# A minibinder at the surface of a SUKH-4 immunity protein

Our target is a SUKH-4 immunity protein from a Cytophagales toxin-antitoxin system, or possibly one domain of it: MISHIKSDKSSDQLIRELMDLNIEVGMVEFTDKEDLLRLPSSFEKIGNFELDILAIDIDSELVVMIDHDKPDFIMGKVAQNITQFVEALKLIEAFFEMSMEDDELYADEEAMRKVTSKSSSIAGDQDYLWFYDMMLGI

We start from this 93-residue minibinder: MSERQERIYYYKYRLKELYRRLAERDSAELIDAIYEVLMKIFELYAEEYEELKRSPNPDPAELKRVRKRALHYLMYSKGWYRFSRRKLEKERQ

Predicted structure:
């Protein structure tokens, strides 16, 4: 259960729970592996998007993406909190799973935008759409 | 870190650099270069999968994870390339 990470859990415990979910979308990995970039203490790393860092802003609960090369550059907000991030990712993972059996889905922009719009809504609102569009390549 | 993992890291680094350049100015050459890099990442994960499959007593969970990662990069590469080329062609109409 990952509903309230600021109240009861260490970062190690959270990352293990995230890894146990077995969400796999290729570009996202939940890990505590150390990056070359040292994060400010207000951020708690939960994983990576390719080379970039996925972290929780401890004060706001926001999930953010941080540039692997620029220590003070937040690339953007990804979700309102970790619970909503996980739920949004499940839709992206489901789309990839369907696409493995019907690769016409990756030619269907309307289907793709439906998935990213719904994922963004689950993540909080349309401010998060940039990330879910990026995950599907649109 | 294995030699394959170092190559995967290198191509992810190059991919990020190419995405940044594409964001500054669209070009067919950059779109094609990005696709080639994405396909190389896919190929490296596919090689990792085949190597794991040949090892004595491979971990089934690890096999599934690497196979899924390879396939996700393949599907992403095809979709991203198709979409990006269409977008560029629309801008030139």
């Amino acid at each position: 259960m990952i509903s309230h990470i600021k109240s009861d859990k260490s970062s190690d415990q959270l990352i293990r729970e995230l890894m146990d979910l077995n969400i796999e979308v290729g570009m996202v990995e939940f890990t505590d592996k150390e990056d070359l970039l040292r994060l400010p203490s207000s951020f708690e790393k939960i994983g990576n998007f390719e080379l970039d860092i996925l972290a929780i802003d401890i004060d706001s609960e926001l999930v953010v993406m941080i540039d692997h090369d620029k220590p003070d550059f937040i690339m953007g907000k990804v979700a309102q909190n970790i619970t909503q991030f996980v739920e949004a990712l499940k839709l992206i993972e489901a789309f990839f799973e369907m696409s493995m059996e019907d690769d016409e889905l990756y030619a269907d922009e309307e289907a793709m935008r439906k998935v990213t719009s719904k994922s963004s809504s689950i993540a909080g609102d349309q401010d998060y759409l940039w990330f879910y569009d990026m995950m599907l390549g649109i | 870190m294995s030699e394959r993992q170092e190559r995967i890291y290198y191509y992810k680094y190059r991919l990020k650099e190419l995405y940044r350049r594409l964001a500054e100015r669209d070009s067919a050459e950059l779109i094609d270069a990005i696709y080639e890099v994405l396909m190389k990442i896919f190929e490296l994960y596919a090689e990792e999968y085949e190597e794991l499959k040949r090892s004595p007593n491979p971990d089934p969970a690890e096999l599934k994870r690497v196979r899924k990662r390879a396939l996700h990069y393949l599907m992403y590469s095809k979709g991203w390339y198709r979409f990006s080329r269409r977008k560029l062609e629309k801008e030139r109409q």

Two binder helices meet the site. Helix 1 lies against the target's L51 and the neighboring acids E50, D52 and D67. Helix 3 runs from the target's E24–M27 loop, past F96 and M100, to its C-terminal stretch, M135–I138.

Nothing here is measured: the structures are predicted, and each effect comes from comparing how the modelled interfaces score. We judge every mutant against the running best, initially the starting design. Substitutions always refer to the binder.

## The middle of helix 3 and its partners on helix 1

We begin with Y9W/Y76W, and the modelled interface deteriorates sharply. W9 rests on the target's L51, as the tyrosine did. W76 keeps target M27 and G137 and reaches Y106, but leaves M135 and L136. The larger ring may fit poorly there, though we cannot separate the two substitutions.

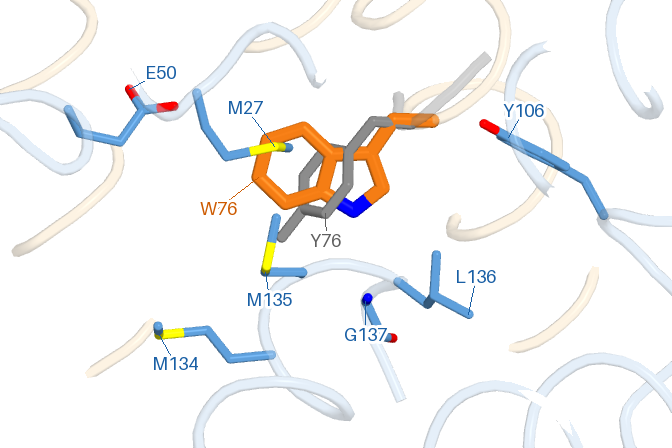
Y76W near target M27, Y106 and M134–G137, with the old side chain gray, the new one orange and target residues blue. Only one of the repeated predictions is pictured each time, with dashes for its possible hydrogen bonds; some don't hold up in repeat predictions, and the text doesn't count them.

Next comes Y76I alone, which is inferior by the score. Tyrosine spans from the target's M27 to M135, L136 and G137, whereas isoleucine touches only M27. A short, branched side chain apparently cannot bridge that gap, however hydrophobic it is.

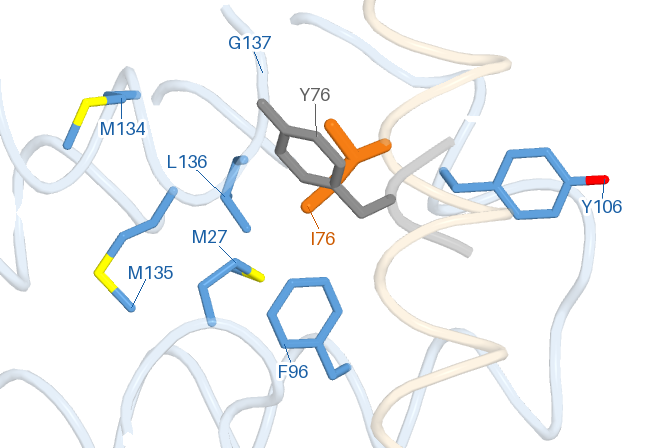
Y76I with target M27, F96 and M134–G137.

With M75F, the modelled interaction gets stronger. The binder's methionine lay on target F96, S99 and M100. Phenylalanine gives up M100 but adds F95, L105, Y106 and M112, so it probably fills this largely hydrophobic pocket more completely. We carry M75F forward as the running best.

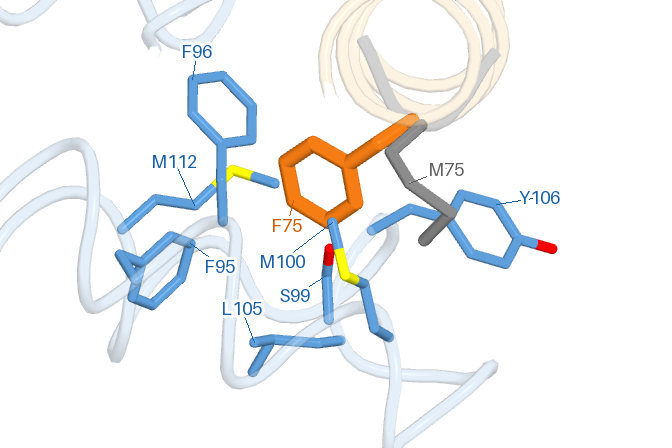
M75F among target F95, F96, S99, M100, L105, Y106 and M112.

Y9I/F75L scores about level with that design. I9 loses its hold on the target's L51. L75 lets go of target F95, L105 and M112 but retains Y106, which the original methionine did not engage. Perhaps reaching Y106 matters more than having a ring, although the paired substitution leaves this uncertain. We keep Y9 and F75.

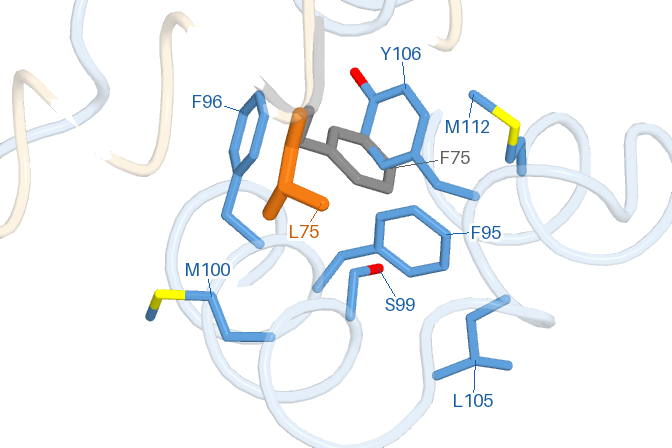
F75L with target F95, F96, S99, M100, L105, Y106 and M112.

## Along the target's E24–M27 loop

Y73H leaves the predicted interaction much as it was. Tyrosine leaned on target M27 and hydrogen-bonded to E50, while histidine only grazes M27. The binder also shifts, so that its K16 and Y19 take over target L51 from Y9 and K12. That rearrangement may offset the loss.

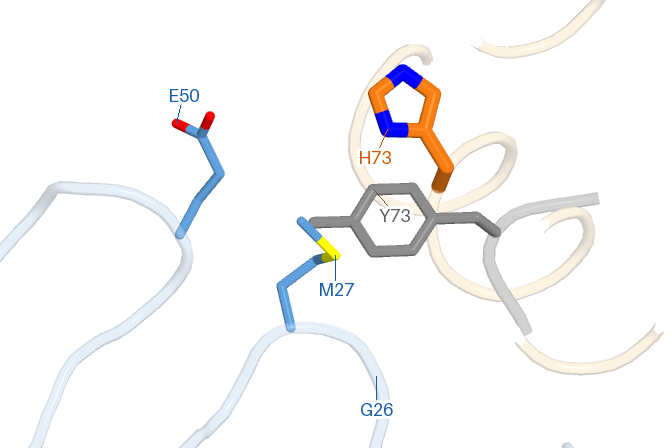
Y73H beside target G26, M27 and E50.

For R65Q/R67F, the score hardly moves. Glutamine at 65 nearly loses the target's E24, while phenylalanine at 67 settles on M100, which the arginine only brushed. Again the binder shifts, making it hard to read this as a simple trade.

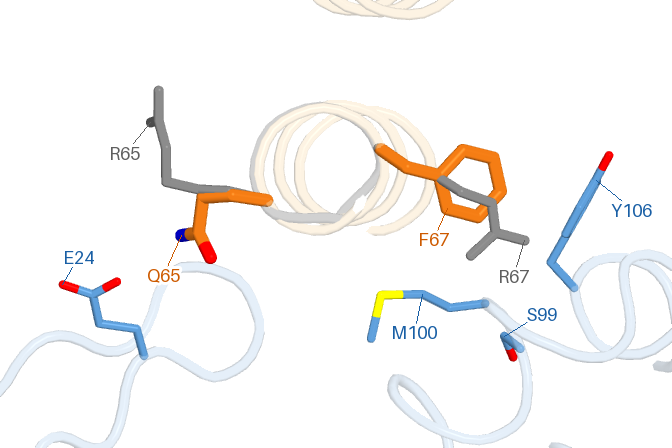
R65Q/R67F near target E24, S99, M100 and Y106, with the old binder laid onto the new pose.

Y13S/H72L is expected neither to help nor to hurt. The small serine withdraws from target L51. Leucine cannot make the histidine's hydrogen bond to the backbone of target G26, but it covers V25, G26 and F96, so nonpolar contact may be an adequate replacement.

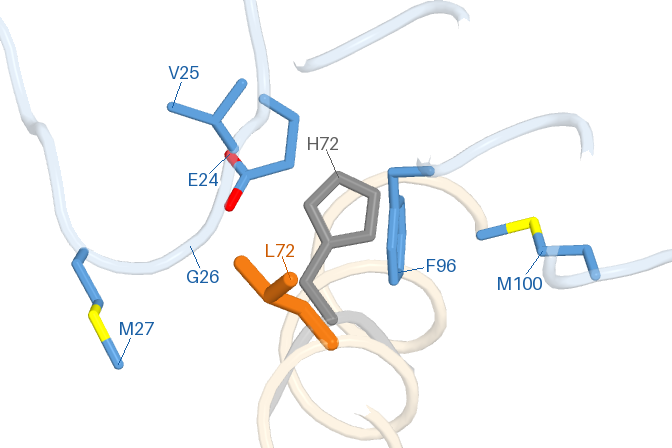
H72L with target E24–M27, F96 and M100.

## Toward the two ends of helix 3

Now W80S, and the modelled interaction gets much weaker. Tryptophan lay on the target's G137, where serine makes no lasting contact. Glycine leaves its backbone exposed, a good platform for a flat ring. The binder's Y76 also slips off target L136 and G137, suggesting that W80 holds its neighbor in place.

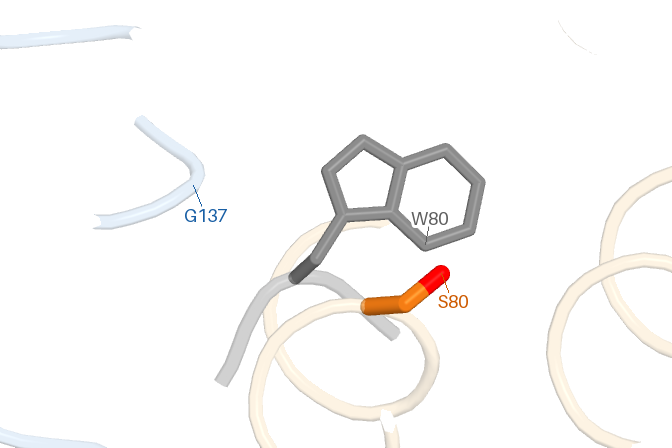
W80S opposite target G137.

R69K/H72Y is superior by the score. Arginine at 69 simply lay against target G26; lysine hydrogen-bonds to that backbone and forms salt bridges with E24 and E29. At 72, tyrosine keeps target G26 and F96, adds M27, and moves its hydrogen bond from G26 to the backbone of M135. Either substitution could be responsible, and both join F75 in the running best.

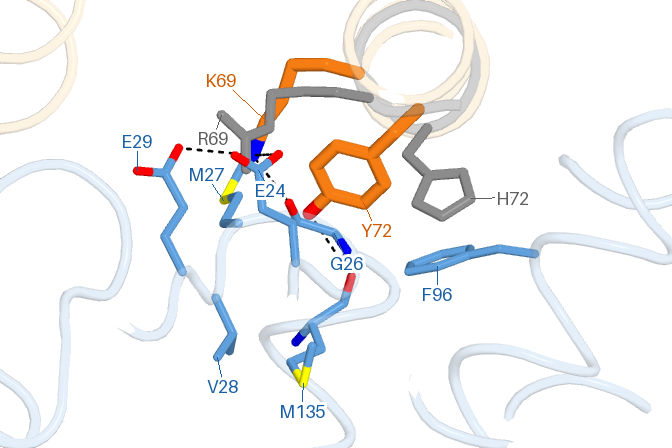
R69K/H72Y with target E24, G26, M27, E29, F96 and M135.

Adding G79S makes little difference to the modelled interface. Glycine only skimmed the target's Y106, and serine gains a hydrogen bond to the backbone of L136. However, the binder's F75 leaves target M112 and its F83 leaves A107 and E109, so gains and losses may cancel.

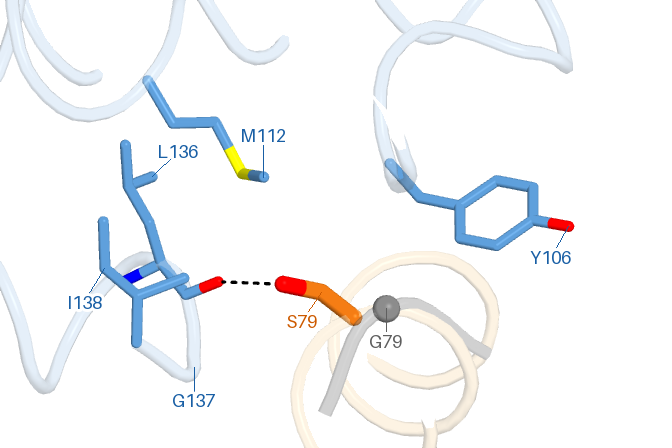
G79S near target Y106, M112 and L136–I138.

## The flanks of the interface

L71H also comes out about even. Leucine rested on target M100; histidine keeps that contact and hydrogen-bonds to S99. The extra bond brings no evident benefit, perhaps because water could satisfy these groups just as well.

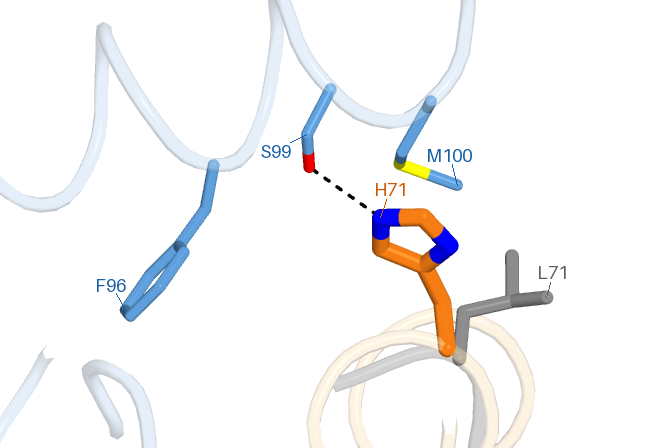
L71H beside target F96, S99 and M100.

On helix 1, Y19R has no clear effect on the score. Neither side chain keeps a steady contact with the target in this pose, so the new positive charge has no partner.

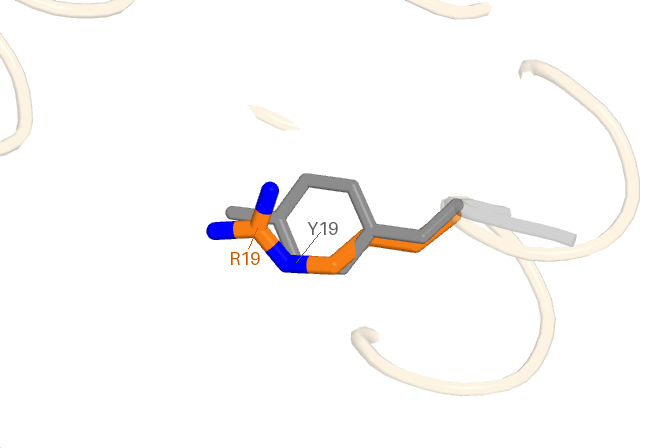
Y19R, with no target residue near enough to be drawn.

The combination L71H/W80S is expected to hurt badly. H71 meets target S99 and M100 as before, while S80 scarcely reaches G137 and the binder's Y72 loses target M27 and M135. Since L71H alone was neutral and W80S was costly earlier, the missing tryptophan is the likely cause.

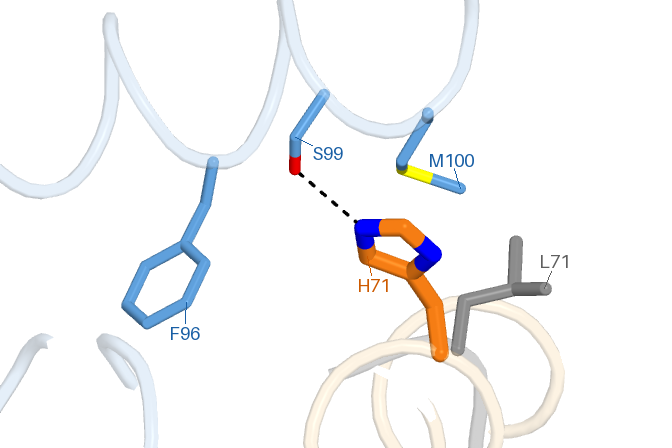
L71H in the double mutant, with target F96, S99 and M100.

## The face over M27 and M135

With Y76Q, the modelled interface deteriorates severely. In the running best, Y76 hydrogen-bonds to the backbone of target M134 and covers M27, M135, L136 and G137. Glutamine preserves the bond but none of that packing. Together with the isoleucine result, this suggests that the ring's broad coverage is what counts.

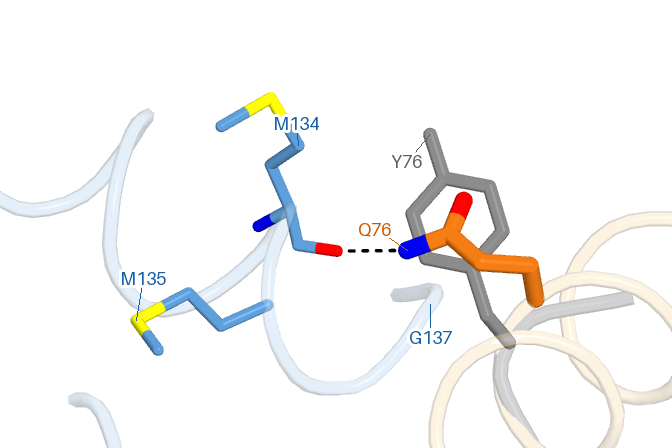
Y76Q with target M134, M135 and G137, the old binder laid onto the new pose.

Y73F makes the modelled interaction weaker. Without the hydroxyl, the hydrogen bond to target E50 disappears, the ring hardly meets M27, and the binder adopts a different pose. Histidine lost the same contacts at no cost in an earlier background, so they do not fully explain this result. Some polarity may be preferred beside E50.

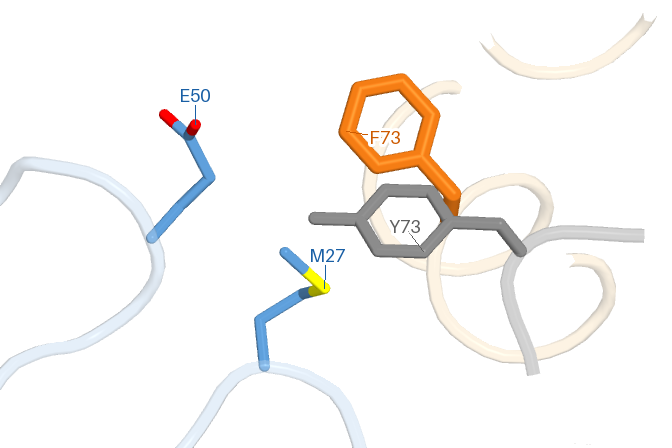
Y73F next to target M27 and E50.

Y72D/K78H is far inferior by the score. H78 stays on target Y106, as the lysine did. D72 hydrogen-bonds to the backbone of target G26 but loses M27 and M135, and the binder's K69 loses its salt bridge to target E24. A carboxylate between the target's hydrophobic F96 and its acidic loop is plausibly unfavorable, though K78H may contribute.

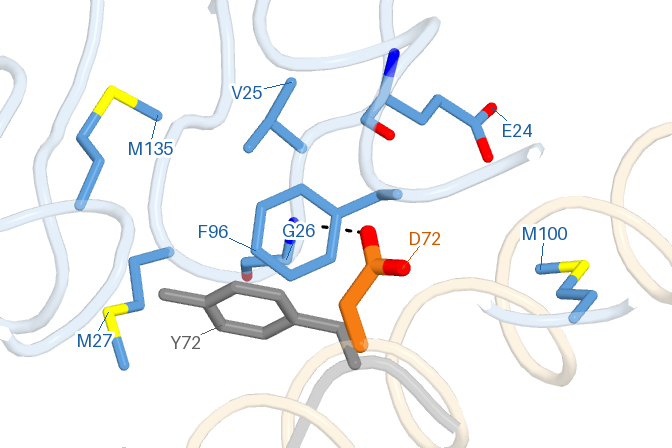
Y72D with target E24–M27, F96, M100 and M135.

Y72A, by itself, scores much like the running best. Alanine retains only target F96 and gives up the bond to M135. So the tyrosine's contacts appear dispensable, hinting that K69 supplied much of the earlier gain, and that lost bulk alone does not explain the aspartate mutant.

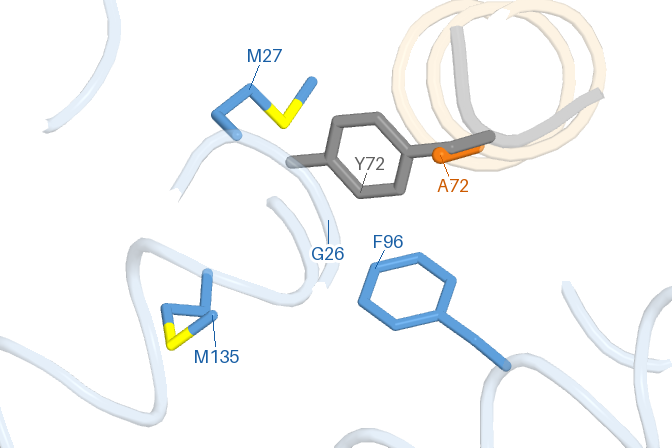
Y72A with target G26, M27, F96 and M135.

## The whole interface

The overall best carries R69K/H72Y/M75F. It is far superior to the starting design by the score, and its interface is predicted with confidence.

Here is its sequence: MSERQERIYYYKYRLKELYRRLAERDSAELIDAIYEVLMKIFELYAEEYEELKRSPNPDPAELKRVRKKALYYLFYSKGWYRFSRRKLEKERQ

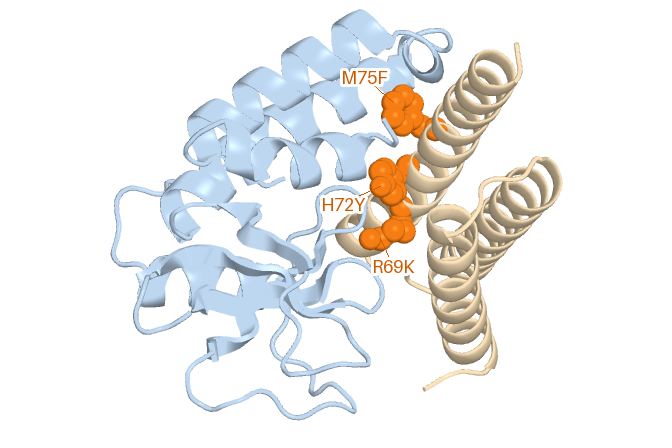
The final complex, with the target pale blue, the binder pale orange and the side chains that differ from the start as orange spheres.

What does this target want from a binder? The predictions favor an aromatic core on helix 3: tyrosine at 76 to span target M27 and M135–G137, tryptophan at 80 over G137, and phenylalanine at 75 in the pocket around F95, F96 and Y106, where leucine may also serve.

Around that core, they favor lysine at 69 facing the target's E24 and E29, and tyrosine at 73 reaching E50. Position 72 tolerates several uncharged side chains, and 19, 71 and 79 accept the replacements tried. On helix 1, K16 and R20 pair with the target's acidic D52/D67 patch, though neither was varied.

The predictions argue against shrinking 76 or 80, against phenylalanine at 73 and, less certainly, against tryptophan at 76 or an acid at 72. In these models, an added hydrogen bond does not by itself improve a design, and a retained one does not make up for lost aromatic packing.